Mutations in a nanobody directed at a DUF3866 family protein

The site on this DUF3866 family protein from Promicromonosporaceae posed a mixed chemical problem. Its strands, helices and loops presented aliphatic and aromatic side chains alongside polar ones and an arginine, so a binder had to cover nonpolar surface without stranding groups that need hydrogen bonds. Every structure and outcome described here was computed rather than measured.

Target sequence: MITWRTATVVSHAKAWTGAQELNVKLHTPLPGRPDDPHATVRALAYTQLVGTPHPGDHVLLNVSALARGLGTGGYALVVGLGQDSVAGP

Starting nanobody (VHH) sequence: QVQLQESGGGLVQAGGSLRLSCAKSGRTSIILIAGWFRQAPGKEREFVAAISFVVGSRNYADSVKGRFTILRDKGMNTAYLQMNSLEPEDTAVYYCAALIQDLYTLEVRLFWGQGTQVTVSS

Predicted complex (target, then binder):
């Protein structure tokens, strides 16, 4: 199941060519984690495709891998940046 | 197993138009975001345009705004780049890139196409 969440960027973490790792605070808990309503999770932005999110920005995330619990390599993936939180166009 | 294939490149006169296509192979995945990049001889690869298949937002490099339009073909896993009012400076190899999610594993990976040549003559 594809799972989406909105979040606020807290800070930048590591970066490498074309990618920015972020710490983000989810606006809604991950499925199966209702007791952590303000979870901070690791997110990844492929910056050539989505730009670089800044602290305070709202982002739309694909959290499907995190929600499924697919191990330590899972990131939330930025799919919307500082604009339409959902619906767009 | 998943691949991106560009098509639609070629030779065109200045002021002309071309439409590039970027098609994803594989039936068990979807594109989340697609973008186009280009590289002219002796230059670094540069961003051209990107579209989120999720929210529909589009971004363009300043050099192509008003002339190029990035489009998606909903449900067919294809992105397009409509290039109008082409100039000789648009001559480059055009690459597509996409973040693609596998529907079974739910993993998201970045894929690149092999490139298609666009040549704009005076």
């Amino acid at each position: 199941m594809i799972t989406w969440r909105t979040a606020t960027v807290v800070s930048h973490a590591k970066a490498w060519t074309g990618a920015q790792e972020l710490n983000v605070k989810l606006h809604t808990p991950l499925p199966g984690r209702p007791d952590d309503p303000h979870a901070t999770v690791r997110a990844l932005a492929y910056t050539q495709l989505v730009g670089t999110p800044h602290p305070g920005d709202h982002v739309l995330l694909n959290v499907s891998a995190l929600a499924r619990g697919l191990g330590t390599g899972g990131y939330a993936l930025v799919v919307g940046l500082g604009q339409d939180s959902v619906a767009g166009p | 197993q998943v691949q991106l294939q560009e098509s639609g490149g070629g030779l065109v006169q200045a002021g002309g138009s071309l439409r590039l296509s970027c098609a994803k192979s594989g039936r068990t995945s979807i594109i989340l975001i697609a973008g186009w990049f280009r590289q002219a001889p002796g230059k670094e690869r540069e961003f051209v345009a990107a579209i989120s298949f999720v929210v529909g937002s589009r971004n363009y490099a300043d050099s192509v705004k008003g002339r190029f339009t990035i489009l998606r073909d909903k449900g067919m896993n294809t992105a397009y780049l409509q290039m109008n009012s082409l100039e000789p400076e648009d001559t480059a190899v055009y690459y597509c890139a996409a973040l693609i999610q596998d529907l079974y594993t739910l993993e998201v990976r970045l894929f690149w196409g092999q490139g298609t040549q666009v040549t704009v003559s005076s």

Residues were numbered sequentially along each chain, not by an antibody scheme. The starting binder, initially the best design so far, met the target with all three complementarity-determining regions (CDRs) and framework residue Phe37.

1. G35M replaced a CDR1 glycine that grazed target Leu49. Taken on its own, the mutation appeared to disfavor binding strongly in the prediction. No reliable complex emerged, possibly because methionine needed room that was unavailable beside the target helix.

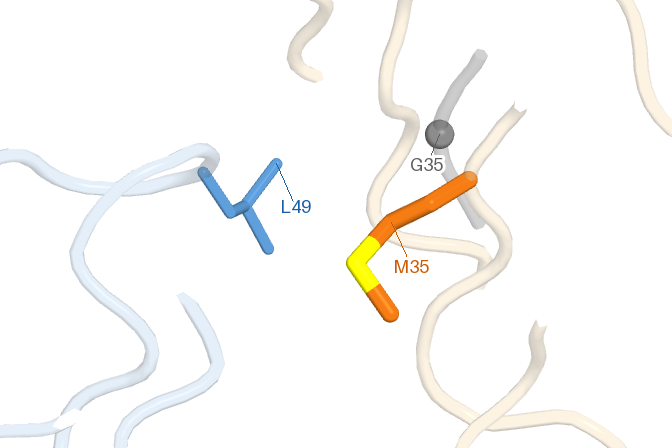
G35M beside target Leu49, with the old side chain gray, the new one orange and target residues blue. The close-ups each come from a single predicted structure, whose polar contacts are dashed; some don't hold up in repeat predictions, and the text doesn't count them.

2. T105Y altered a CDR3 threonine in faint contact with target Arg68 and Leu70. Adding it to the binder was expected to make little difference to binding. Tyrosine touched the same pair just as lightly, suggesting that its ring buried little extra surface.

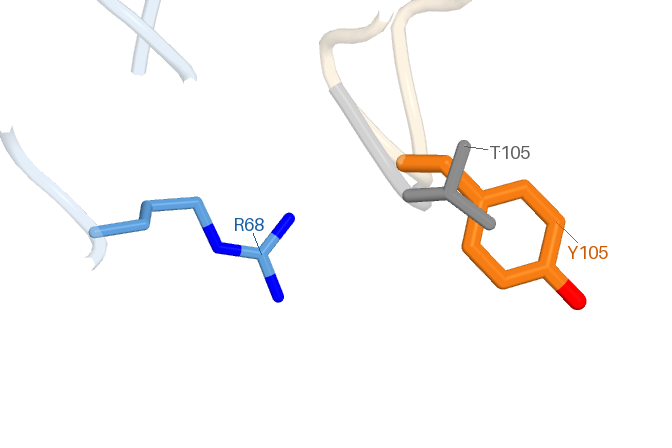
T105Y with target Arg68.

3. L106V shortened a CDR3 leucine that rested against target Ser64 and Arg68. The binder bearing it was predicted to stick about as well as the best design so far. Valine kept both contacts, so leucine's extra reach seemed unnecessary.

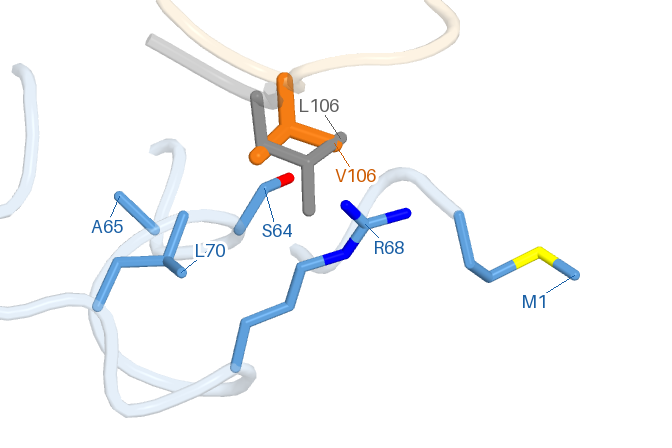
L106V with target Ser64, Ala65 and Arg68.

4. A50Y enlarged a CDR2 alanine that just reached target Leu49. Against the best design so far, predicted binding was weaker. The variant could not be placed with confidence; as at binder position 35, a bulky group may have crowded the helix carrying target Leu49.

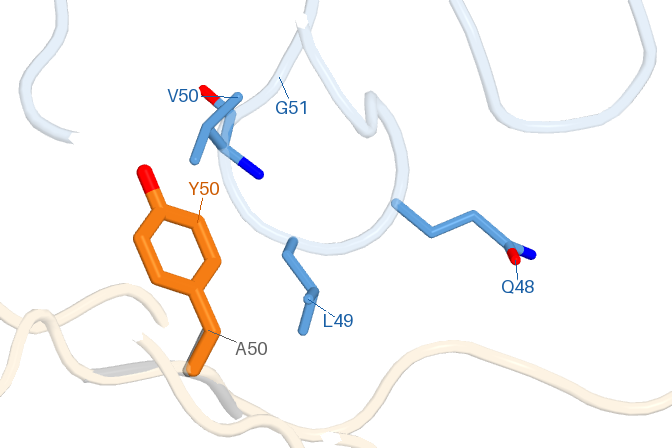
A50Y laid onto the earlier design's pose, with target Gln48, Leu49 and Val50.

5. Y104N changed a CDR3 tyrosine whose backbone hydrogen-bonded to target Arg68. In silico, the mutation left affinity essentially unaltered. Asparagine retained the bond, consistent with an interaction that did not involve the ring.

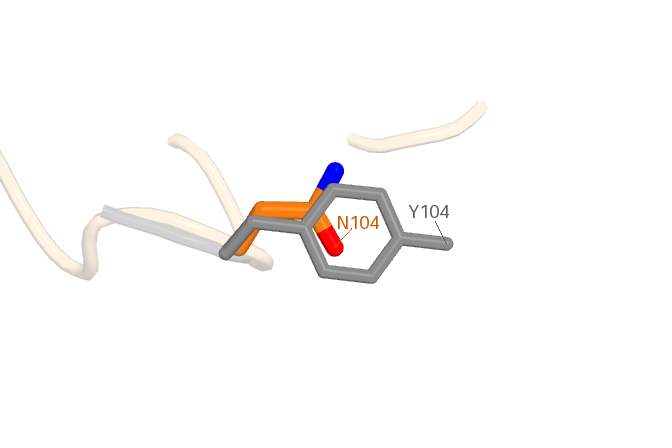
Y104N, with no target residue close enough to be drawn.

6. I30L, Y104F and L106Y were combined. In CDR1, Ile30 had lain against target Ile2; in CDR3, Tyr104 had bonded through its backbone to target Arg68, and Leu106 had contacted target Ser64 and Arg68. The modelled complex was about as tight as that of the best design so far. Leu30 only brushed its partner and Phe104 had no persistent contact, while Tyr106 kept both partners and added packing against target Met1 and a hydrogen bond to its backbone. Gains and losses may have cancelled.

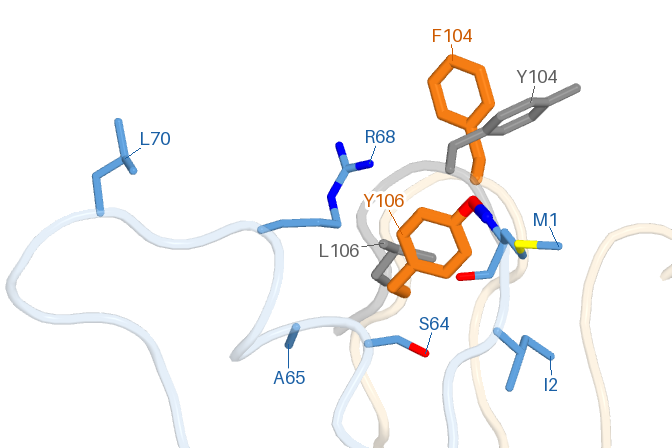
L106Y and Y104F with target Met1, Ser64 and Arg68.

7. L99V shortened a CDR3 leucine seated against target Tyr46 and Leu49. By itself, the mutation appeared to favor binding in the model, and it was carried forward. Val99 contacted target Tyr46 and Leu77. Elsewhere, binder Val55 gained contact with target Asp84, and binder Ile33 lost target Val79. The compact, β-branched valine may have let the nonpolar surfaces settle into a better fit.

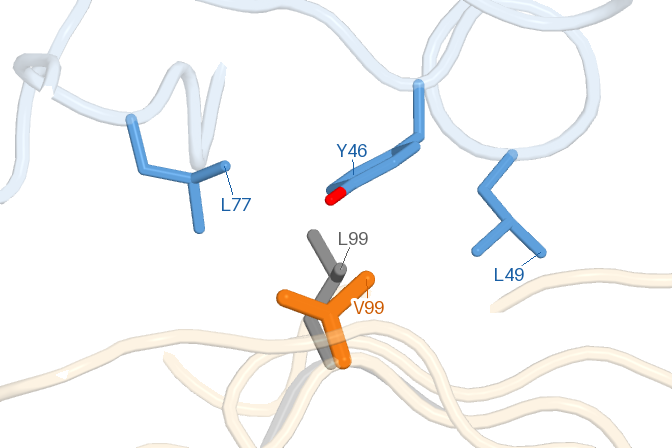
L99V with target Tyr46, Leu49 and Leu77.

8. I33L exchanged a CDR1 isoleucine, by then touching target Leu49 and Val50, for its isomer. Adding it was predicted to make binding tighter, and it was kept alongside L99V. Leu33 met target Leu49 and Val79, and binder Leu32 gained target Leu77. Moving the branch one carbon outward probably matched the shape of this hydrophobic patch better.

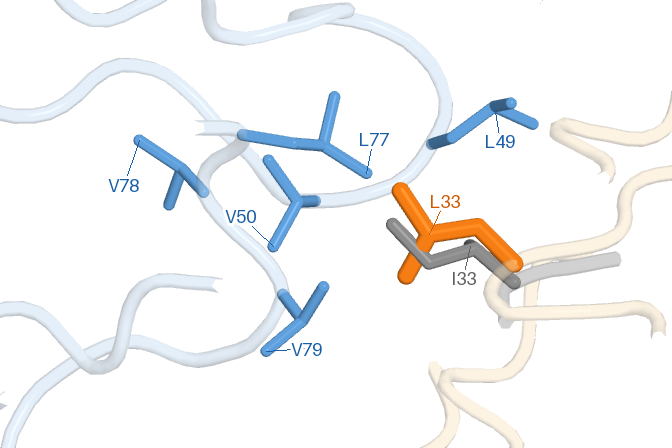
I33L with target Leu49, Val50, Leu77 and Val79.

9. G35K again replaced the glycine that skimmed target Leu49. The binder bearing it was predicted to stick far worse than the best design so far. No dependable pose was found. Since neutral methionine had also fared badly, size seemed the shared problem, perhaps compounded here by burial of a charge.

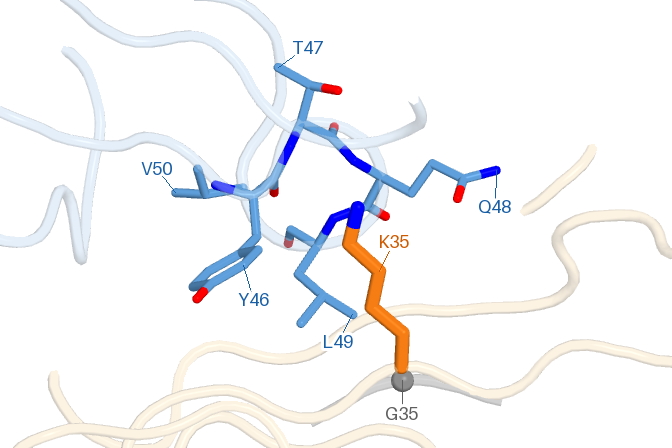
G35K laid onto the earlier design's pose, with target Tyr46, Gln48 and Leu49.

10. Y104M replaced the CDR3 tyrosine, which now only grazed target Arg68. Compared with the best design so far, computed binding was roughly equivalent. Methionine found no lasting partner, and binder Leu32 lost contact with target Leu77. The side chain at position 104 again seemed to contribute little.

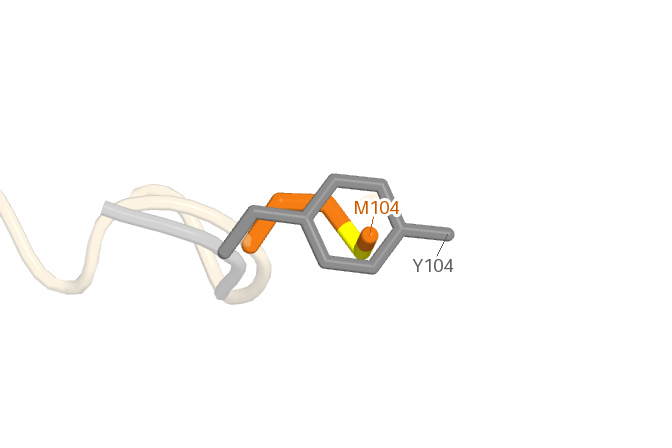
Y104M, with no target residue near enough to be shown.

11. S52W replaced a CDR2 serine that hydrogen-bonded to the backbone of target Val79. In silico, affinity fell sharply. The complex had no trustworthy pose, probably because tryptophan both removed the hydroxyl and forced a large ring against the target strand.

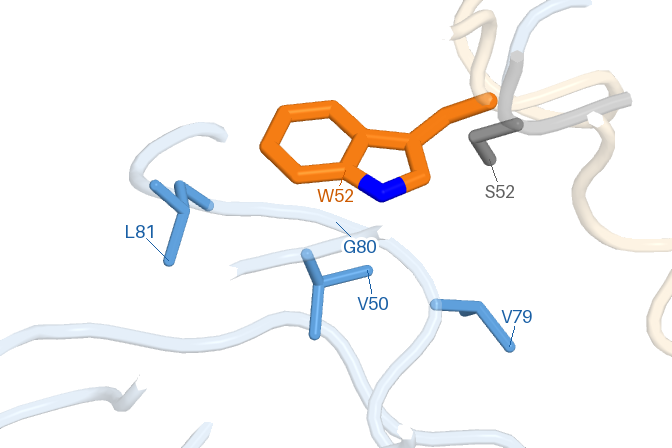
S52W with target Val50, Val79, Gly80 and Leu81.

12. S52G removed the same serine side chain from beside target Val79. The resulting complex was predicted to be less tight than that of the best design so far. Glycine made no stable contact. Because it added no bulk, the loss suggested that the hydrogen bond itself mattered, although added flexibility could have contributed.

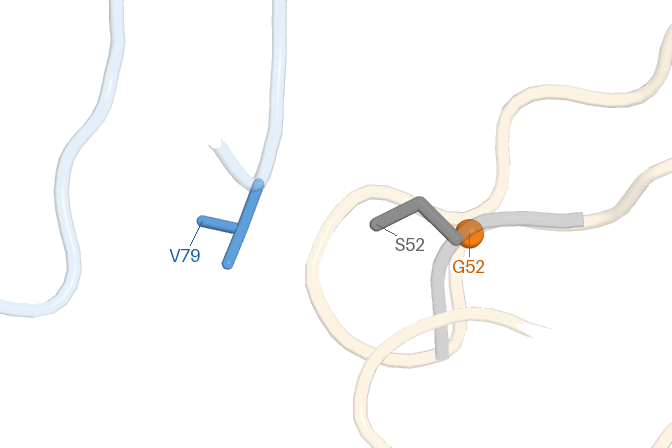
S52G with target Val79.

13. S52R, L106V and L110Q changed the serine bonded to target Val79 and two CDR3 leucines, the first against target Ser64 and Arg68, the second against target Tyr46. Taken together, they appeared to disfavor binding greatly in the prediction. No reliable pose remained. L106V had been neutral earlier, making the bulky arginine, the polar glutamine or both the likelier causes.

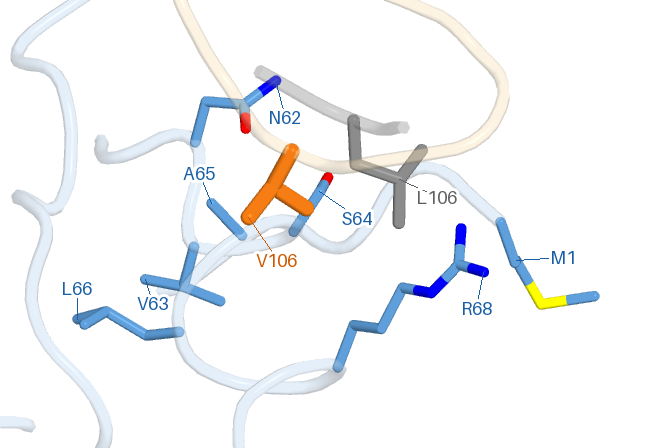
L106V, with the variant laid onto the earlier design's pose, near target Asn62, Ser64 and Arg68.

14. F53D replaced a CDR2 phenylalanine that had no persistent target contact. Adding it was expected to make binding much weaker. Aspartate also lacked a partner, and neighboring binder Val54 lost contact with target Val86. The contacts did not explain so large an effect; the ring may have supported the loop's shape.

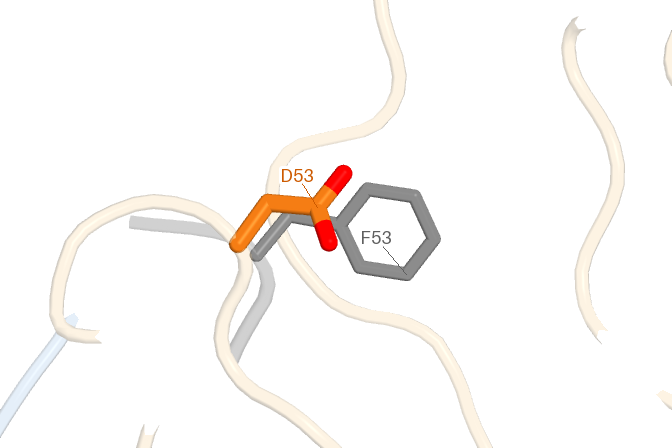
F53D, with no target residue close enough to appear.

15. L32F, F53I and G56S came together. Leu32 in CDR1 had contacted target Asn62, Leu77 and Val79; in CDR2, Phe53 had no regular partner and Gly56 brushed target Ala87. This binder was predicted to stick far worse than the best design so far. Phe32 lay against target Ile2 and Trp4 instead, contacts at positions 53 and 56 were unchanged, and binder Leu106 gained target Ala65. The redirected packing or the loss of Phe53 could have been responsible, but neither was isolated.

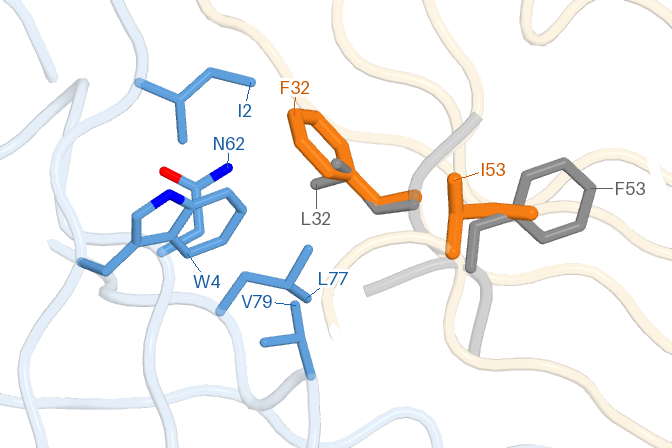
L32F and F53I with target Ile2, Trp4, Asn62, Leu77 and Val79.

16. V55H changed a CDR2 valine resting on target Gly80. Relative to the best design so far, modelled binding was weaker. Histidine kept that contact and added a hydrogen bond to the backbone of target Leu81, so the contacts alone did not explain the decline. The new bond may not have repaid the cost of stripping water from a larger, polar ring.

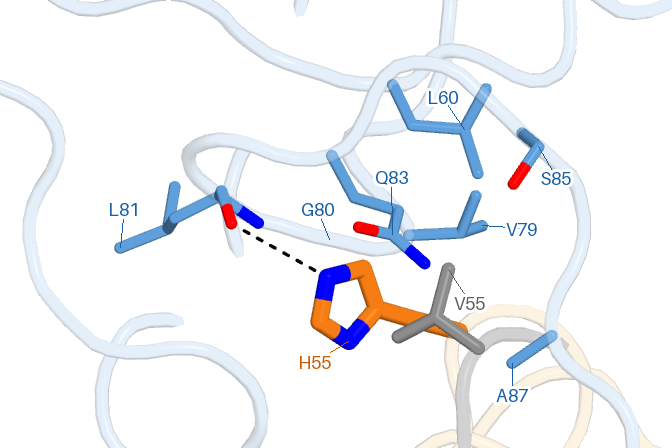
V55H with target Val79, Gly80 and Leu81.

17. G56N, Y104E and R109P were introduced at once. Gly56 in CDR2 had lightly touched target Ala87; in CDR3, Tyr104 had grazed target Arg68 and Arg109 had no lasting contact. In silico, the set raised affinity, and all three mutations were carried forward. Asn56 packed against target Ala87, whereas Glu104 and Pro109 had no consistent partners. Binder Gln101 gained target Ile2, the backbone of binder Thr105 hydrogen-bonded to target Arg68, and binder Leu32 lost target Leu77. Closer CDR2 packing or a proline-stiffened CDR3 may have helped, but no single mutation could be credited.

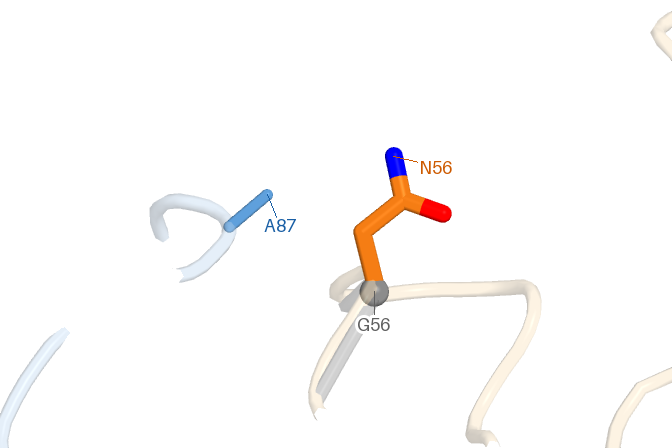
G56N with target Ala87.

18. E107S replaced a CDR3 glutamate that formed a salt bridge with target Arg68. The variant's complex was computed to be about as tight as that of the best design so far, and the mutation was not retained. Serine made no steady contact. The bridge may have gained little over leaving both charges hydrated.

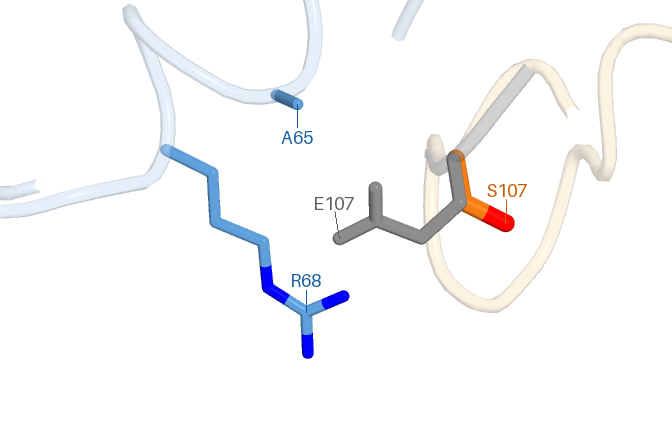
E107S with target Ala65 and Arg68.

Design 17, carrying I33L, G56N, L99V, Y104E and R109P, was the best overall. Its interface was modelled with confidence, and its predicted binding was far better than that of the starting nanobody.

Final sequence: QVQLQESGGGLVQAGGSLRLSCAKSGRTSIILLAGWFRQAPGKEREFVAAISFVVNSRNYADSVKGRFTILRDKGMNTAYLQMNSLEPEDTAVYYCAAVIQDLETLEVPLFWGQGTQVTVSS

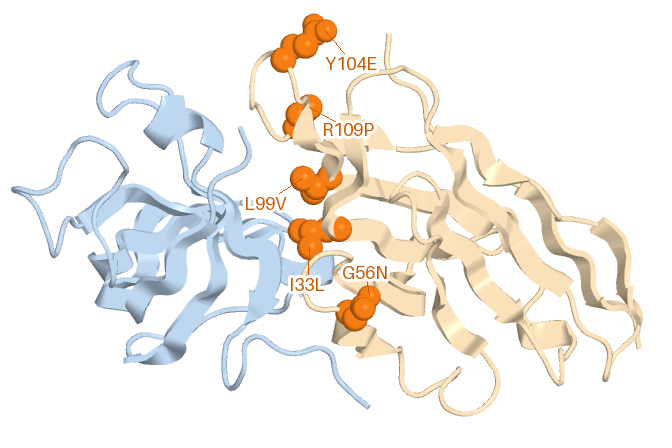
The whole final complex, with the target pale blue, the binder pale orange and side chains that differ from the start as orange spheres.

The predictions favored a binder with closely fitted nonpolar side chains over target Tyr46, Leu49, Leu77 and Val79. Binder Leu33 and Val99 each outperformed a close chemical relative, and were joined on this surface by Phe37, Val54, Val108 and Leu110. Polar contacts ran from binder Ser52 to the backbone of target Val79, from binder Gln101 to target Asn62, and from the CDR3 backbone to target Arg68. Of these binder residues, the small, hydroxyl-bearing Ser52 was preferred over every replacement tried. Binder Asn56, Glu104 and Pro109 were favored as a group, while positions 104 to 107 tolerated varied side chains. The predictions disfavored bulk at binder positions 35 and 50 near target Leu49, histidine in place of Val55, and both designs that lost Phe53, even though that residue had no steady contact with the target.